A serine sits in a loop of the polyisoprenoid-binding protein YceI from Flavobacteriaceae, just after a glycine and with a lysine on either side of the pair. The site extends from this loop to other lysines and a largely hydrophobic N-terminal helix. Our minibinder lays two helices across it. All structures and outcomes here are a structural model's predictions, plausible but never measured.

Target: MKNLKSIALAVIVAVSTLSASAQTTKKVDVSKSKVLWLAKKVGGQHNGDIALKEGALILKGSKIVGGNFVVDMKTINTTDLEGEWKGKLDGHLKADDFFGVEANPTATLVFKTIGVKAKNTYAVTADLTIKGKTAPVTFDLVANKGVANAKLMVDRTKYDIKYGSKNFGALADKAIDDEFELKVNLKY

Starting binder: SILIIILLILVTRQLITSIKDLKEAKKDIKETQKEIKEEKNPEDKEALEEKLKDLYKNKKAVKIQIIQQITAIIILIITLIELNQ

The two are predicted to dock like this:
């Protein structure tokens, strides 16, 4: 009887020490942060931006140990075209055969593994969810003095965005590259 | 008795890790203080000062974790002694 109470107390105390972690959440300033995209096709390329809805980096001391981000897909914006051509591209990027923005208004990225590569530089593998599909992406993150930078190469066909893909029936002279580039500058 | 010994091993390993974290926290504070002293850009200096505030919070949190882990080890040892009576 006496030993059972003592064992129960010791287990409770030991378990409570296992749950503690010294972490700080640093919210991203979305108004001061930028996400730039670059897409290539046969005979050309286009570029633009897109806004974050929200984001955060998780720190343990001086090291980044996590991150989560929500992209507002409704804000996708072509910057190298004007007028009718801009409207056509922005409209197509939002269409169901591309990003399907009406049904999927957000995309998300969540850090899964993080390795320290050098001072202020991390090798990150994250789950990226676009159009309701999740696939991993790997990139370097450089973070110092309230600024974080990354460049991601994303294969759109992993997210069932197959329009104009040479690997899914597009003609060779009209193909759109399966990979697009994201350059991310975060203020946090 | 076996359960108590397993928990004692686990909490002791956590304590060793927390002591390493405290040493790293002290090192990070020292390095950040040096960076603040040498930084001339006002915006970068402000970012480093905010980082320093966060590092002090982290140091305090790690110290509290260490106290809790030592307390748990003491209770586990007392429990083990009582089981052998």
């Amino acid at each position: 009887m006496k030993n059972l109470k003592s064992i129960a107390l010791a287990v409770i105390v030991a378990v409570s020490t296992l749950s503690a972690s010294a972490q700080t959440t640093k919210k991203v300033d979305v108004s001061k942060s930028k996400v730039l995209w670059l897409a290539k096709k046969v005979g050309g390329q286009h570029n633009g931006d897109i806004a974050l809805k929200e984001g955060a980096l998780i720190l343990k001391g001086s090291k980044i140990v996590g991150g989560n981000f929500v992209v507002d897909m409704k804000t996708i914006n072509t910057t190298d075209l004007e007028g009718e051509w801009k409207g056509k591209l922005d409209g197509h990027l939002k269409a169901d055969d591309f990003f399907g923005v009406e049904a999927n208004p957000t995309a998300t990225l969540v850090f899964k593994t993080i390795g320290v590569k050098a001072k202020n530089t991390y090798a990150v593998t994250a789950d990226l969810t676009i159009k309701g599909k999740t696939a991993p992406v790997t990139f370097d993150l450089v973070a110092n003095k309230g600024v974080a930078n990354a460049k991601l190469m994303v294969d759109r066909t992993k997210y069932d965005i197959k329009y104009g893909s040479k690997n899914f029936g597009a003609l060779a002279d009209k193909a759109i590259d399966d990979e697009f580039e994201l350059k991310v500058n975060l203020k946090y | 008795s076996i359960l108590i010994i397993i928990l004692l091993i686990l909490v002791t390993r956590q304590l060793i890790t927390s002591i390493k974290d405290l040493k790293e926290a002290k090192k990070d504070i020292k390095e950040t203080q040096k960076e603040i002293k040498e930084e001339k850009n006002p915006e970068d200096k402000e970012a480093l000062e905010e980082k320093l505030k966060d590092l002090y919070k982290n140091k305090k949190a790690v110290k509290i974790q260490i106290i809790q882990q030592i307390t748990a080890i003491i209770i586990l040892i007392i429990t083990l002694i009582e089981l052998n009576q």

The first mutant swaps L to W at position 48, E to A at 50 and K to L at 51, all in the binder's second helix, and predicted binding is much weaker. L48 originally rests against target K145, E50 pairs with target K26, and K51 grazes target S62. The mutant has no reliable placement, so added bulk and lost charge are both only suspects.

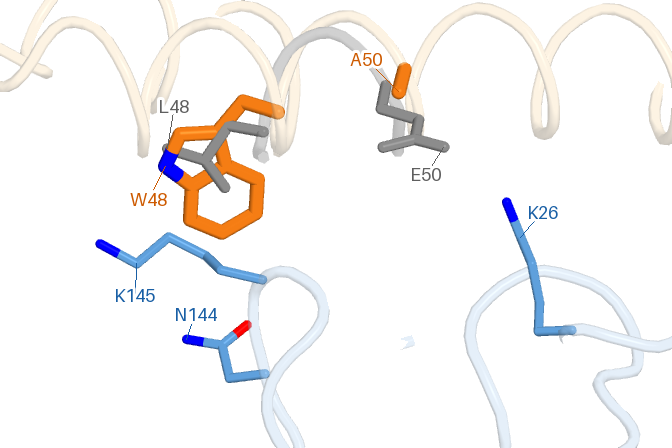
L48W and E50A near target K26 and K145, with old side chains gray, new ones orange and target residues blue. Throughout, dashed lines are the polar contacts of just the one model drawn; the description keeps to bonds found in a majority of the models.

Swapping D to P at position 21, V to I at 62 and L to M at 83 is predicted to be deleterious. Proline gives up the salt bridge to target K60 and may strain the first helix. M83 keeps leucine's contact with target I7 but loses N3, while binder position 62 stays off the interface.

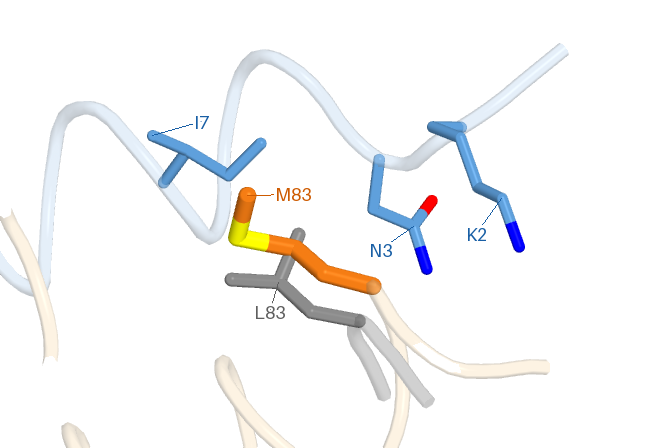
L83M beside target K2, N3 and I7.

With L to F at position 3, Q to R at 14 and L to P at 48, predicted binding is far weaker. L3 and Q14, in the first helix, only brush target V11 and L18. The new contacts are uncertain, but proline could both distort the second helix and remove its packing against target K145.

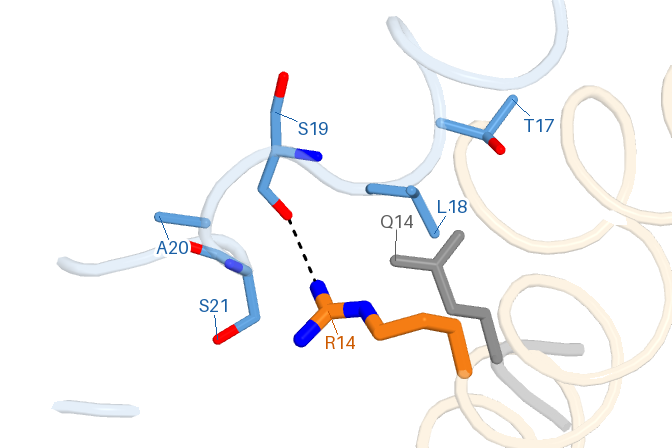
Q14R near target T17, L18 and A20.

Next come D to E at position 28, A to K at 72 and I to F at 75, which weaken predicted binding. D28 normally hydrogen-bonds to target S62, while A72 and I75 face the target helix around V13. All the replacements are larger and might crowd these spots, though the model cannot settle on a binding arrangement.

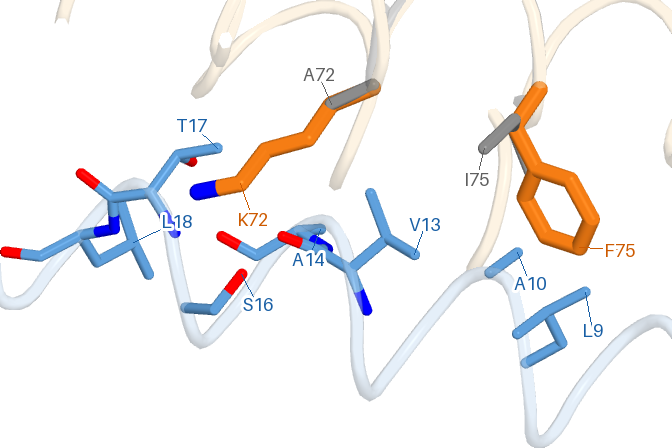
I75F and A72K, laid onto the earlier design's pose, near target A10, V13 and T17.

Changing D to L at position 28, L to F at 48 and D to E at 54 is predicted to be strongly deleterious. Leucine cannot make aspartate's hydrogen bond to target S62, phenylalanine brings a ring to target K145, and glutamate lengthens the acid that pairs with target K26. With no dependable complex, these effects cannot be separated.

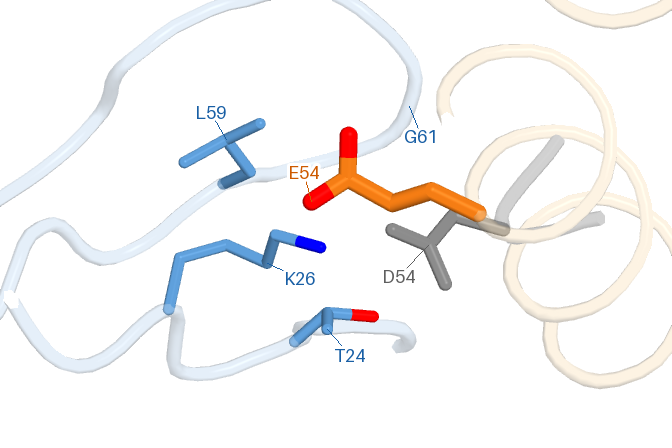
D54E, laid onto the earlier design's pose, near target T24 and K26.

Predicted binding is also much weaker with E to Q at position 39, D to K at 44 and E to D at 50. E39, in the binder's connecting loop, forms a salt bridge with target K145, and D44 lies against the same lysine. The swaps turn that neighbourhood from negative toward positive and shorten the acid facing target K26. Repulsion is plausible, although the resulting geometry is unclear.

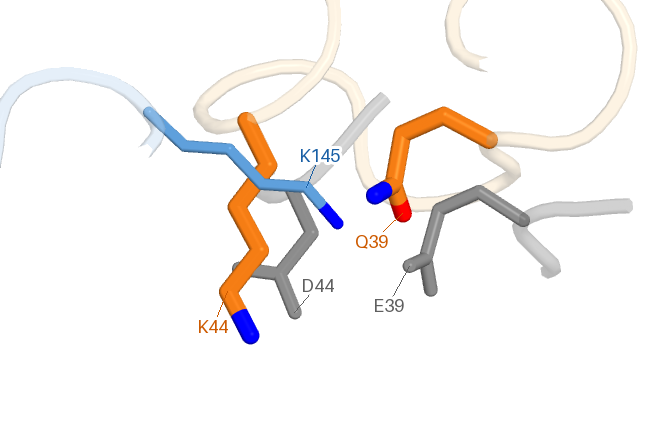
D44K and E39Q around target K145.

The mutant with Q to T at position 14, L to S at 55 and Q to M at 65 has weaker predicted binding. Q14 lies at the edge of target L18, L55 covers target G61 and S62, and Q65 hydrogen-bonds to the backbone of target A20. Its placement is doubtful, but serine offers less packing surface and methionine lacks glutamine's amide.

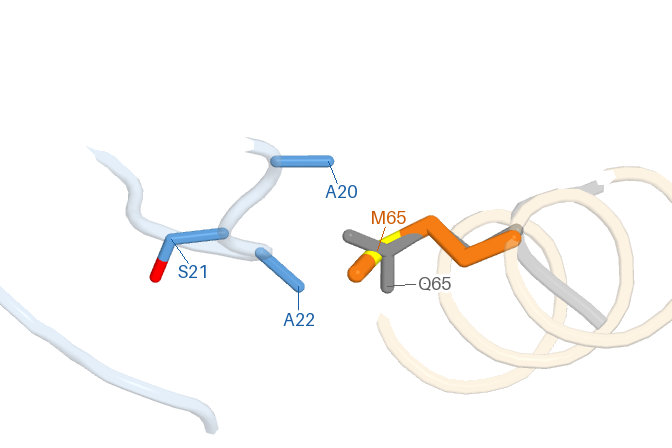
Q65M beside target A20, S21 and A22.

Swapping D to A at position 44, L to F at 48 and E to A at 82 makes predicted binding far weaker. D44 and L48 both flank target K145, whereas E82 just skims target N3 and S6. No convincing complex emerges, and disturbing the lysine's surroundings is one possible cause.

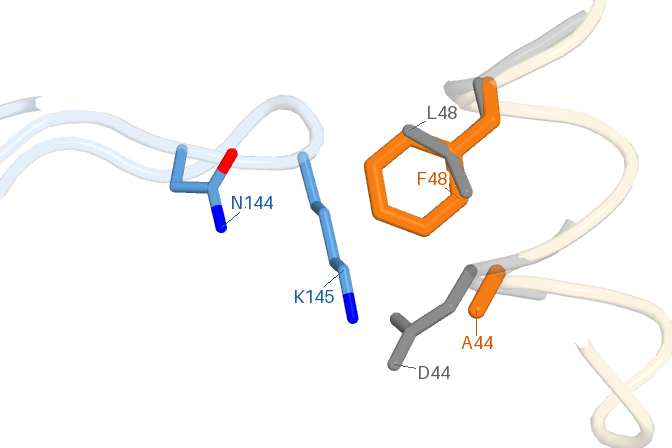
L48F and D44A, laid onto the earlier design's pose, near target N144 and K145.

A to G at position 25 is predicted to be neutral. Neither residue makes a lasting target contact from this spot in the first helix. Binder N58 slips off target G61 at no evident cost, and the starting design remains the running best.

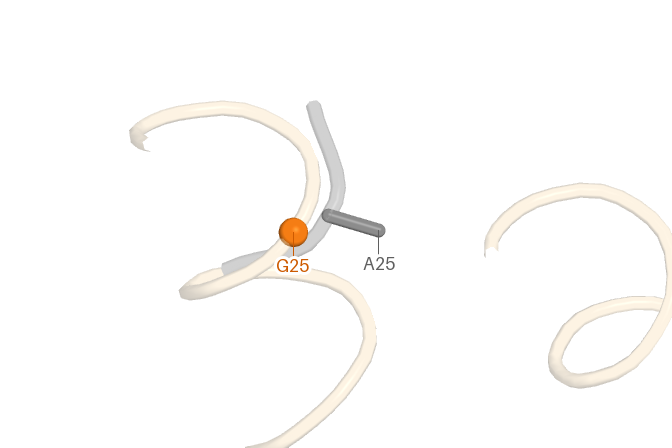
A25G, with no target residue close enough to be drawn.

L to N at position 48, L to F at 55 and N to K at 58 are together predicted to be highly deleterious. L48 packs against target K145, and the other two against the loop around target G61. Lost hydrophobic surface, crowding or a new positive charge near the target's lysines could each contribute, but the mutant cannot be positioned with confidence.

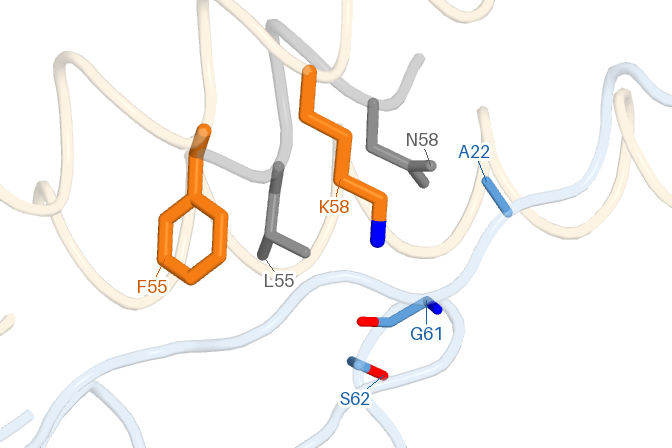
N58K and L55F near target A22, G61 and S62.

K to H at position 51 on its own gives much weaker predicted binding. The lysine makes only glancing contact with target S62, and the histidine version has no trustworthy docking. So light a contact does not explain so large a loss.

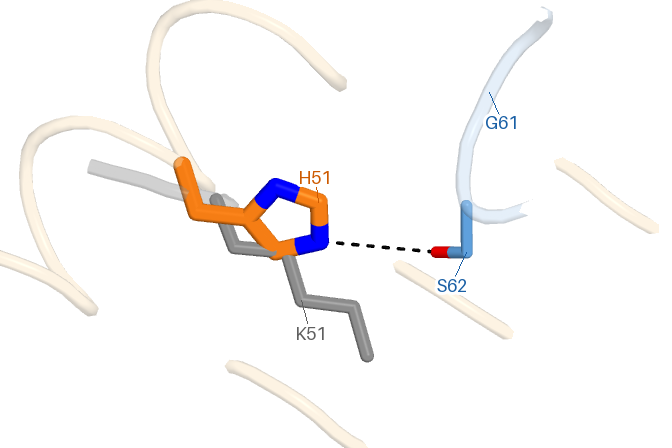
K51H beside target G61 and S62.

With T to V at position 32, E to Q at 38 and N to Y at 58, predicted binding is much stronger. Positions 32 and 38, in the first helix, stay clear of the target. Where N58 touches only target G61, Y58 spreads over A22, K60 and G61, a broad ring suiting small residues and a lysine's aliphatic stem.

Elsewhere, binder V11 gains packing on target L18, and binder Q14 and Q65 hydrogen-bond to the backbone of target L18 and A22, respectively. Binder E35 loses its salt bridge to target K119, and binder L55 leaves target S62. Tyrosine is the likeliest contributor, but it is never tested alone. All three swaps carry forward in the new running best.

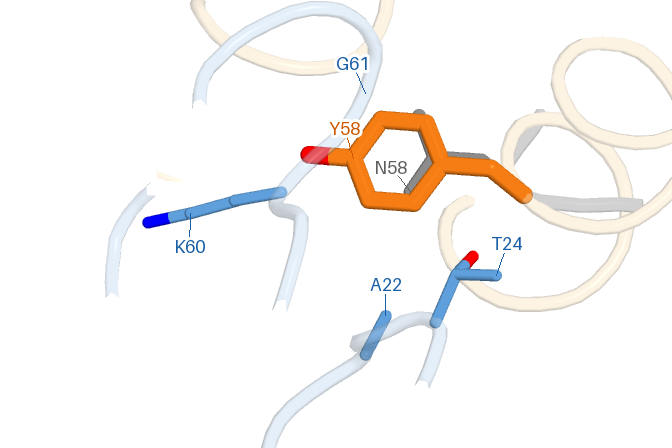
N58Y among target A22, T24, K60 and G61.

On this background, T to I at position 71 leaves predicted binding essentially unchanged. Neither side chain reaches the target consistently from this part of the second helix, and the running best keeps its threonine.

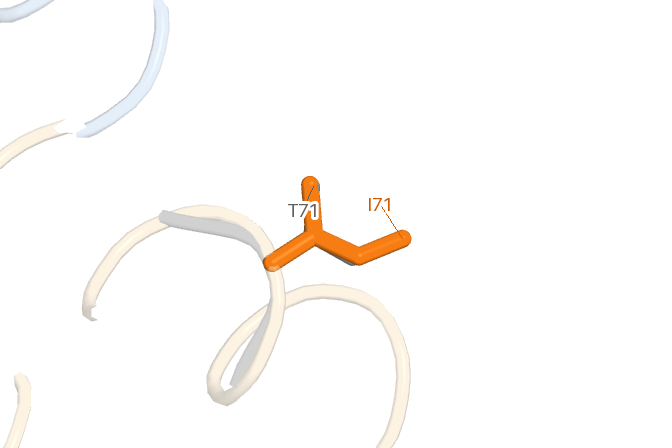
T71I, with no target residue near enough to be drawn.

K to H at position 51, now made in the running best, is predicted to be beneficial. Histidine both packs against and hydrogen-bonds to target S62, which lysine hardly reaches. Binder D28 adds a hydrogen bond to that serine's backbone, and binder D54 and Y58 pick up target T24 and Q23, though binder D21 loses its salt bridge to target K60.

The same swap is strongly deleterious in the predictions for the starting design, so histidine may need the loop seated as it is after the swaps at 32, 38 and 58. H51 joins the running best.

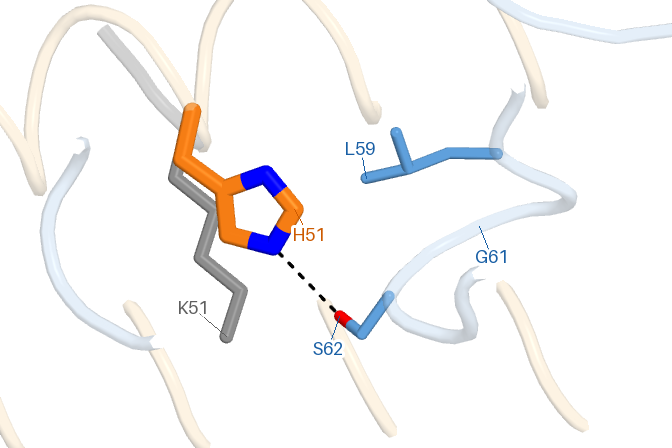
K51H near target L59, G61 and S62.

D to L at position 28 makes predicted binding far weaker. Aspartate hydrogen-bonds to both the side chain and backbone of target S62, whereas leucine merely leans on G61 and S62. Binder D21 regains its salt bridge, but binder Q14 loses a hydrogen bond to target T17 and binder Y58 lets go of target Q23. Packing apparently cannot replace the polar anchor, so D28 stays.

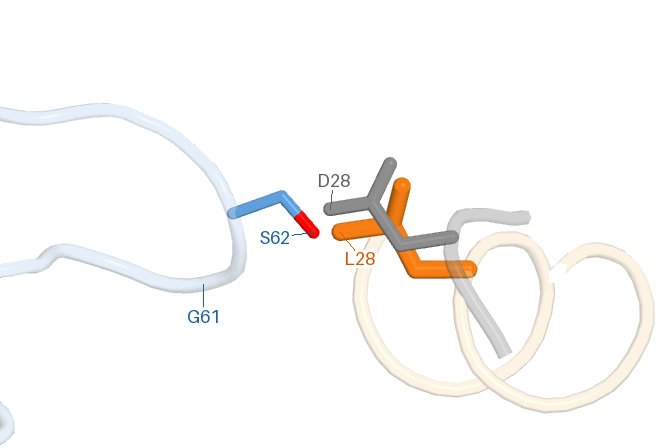
D28L against target G61 and S62.

The overall best carries V32, Q38, H51 and Y58. Its predicted binding is much stronger than the start's, and its interface is confidently modelled.

Final binder: SILIIILLILVTRQLITSIKDLKEAKKDIKEVQKEIKQEKNPEDKEALEEHLKDLYKYKKAVKIQIIQQITAIIILIITLIELNQ

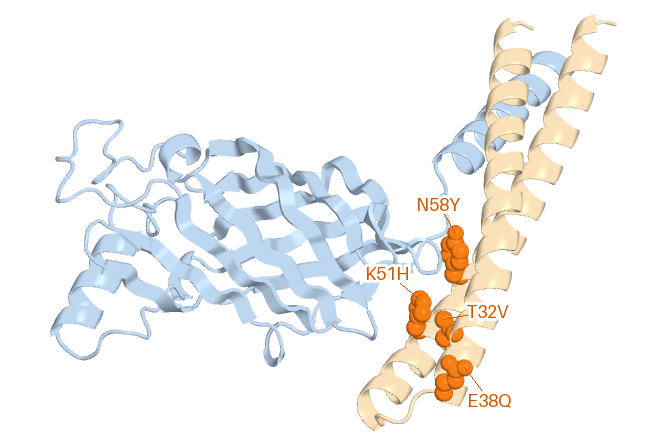
The whole final complex, with the target pale blue, the binder pale orange and side chains that differ from the start as orange spheres.

The predictions favor a binder that surrounds the target's K60–K63 loop. Target S62 wants hydrogen-bond partners: aspartate at binder position 28, and histidine at 51 provided V32, Q38 and Y58 are present. Tyrosine at 58 and leucine at 55 cover neighbouring target G61.

The model also places binder acids opposite target lysines: E24 at K63, E35 at K119, E50 and D54 at K26, and E39 and D44 at K145, with L48 alongside. Aliphatic side chains at binder positions 7, 10, 11, 75 and 76, with T79 and L83, pack along the target helix, while binder Q14 and Q65 bond to target backbone.

The clearest thing to avoid is leucine at binder position 28. Replacing L48, putting proline in the helices or removing acids near target K145 also looks unfavorable for predicted binding, though that evidence comes only from combined swaps.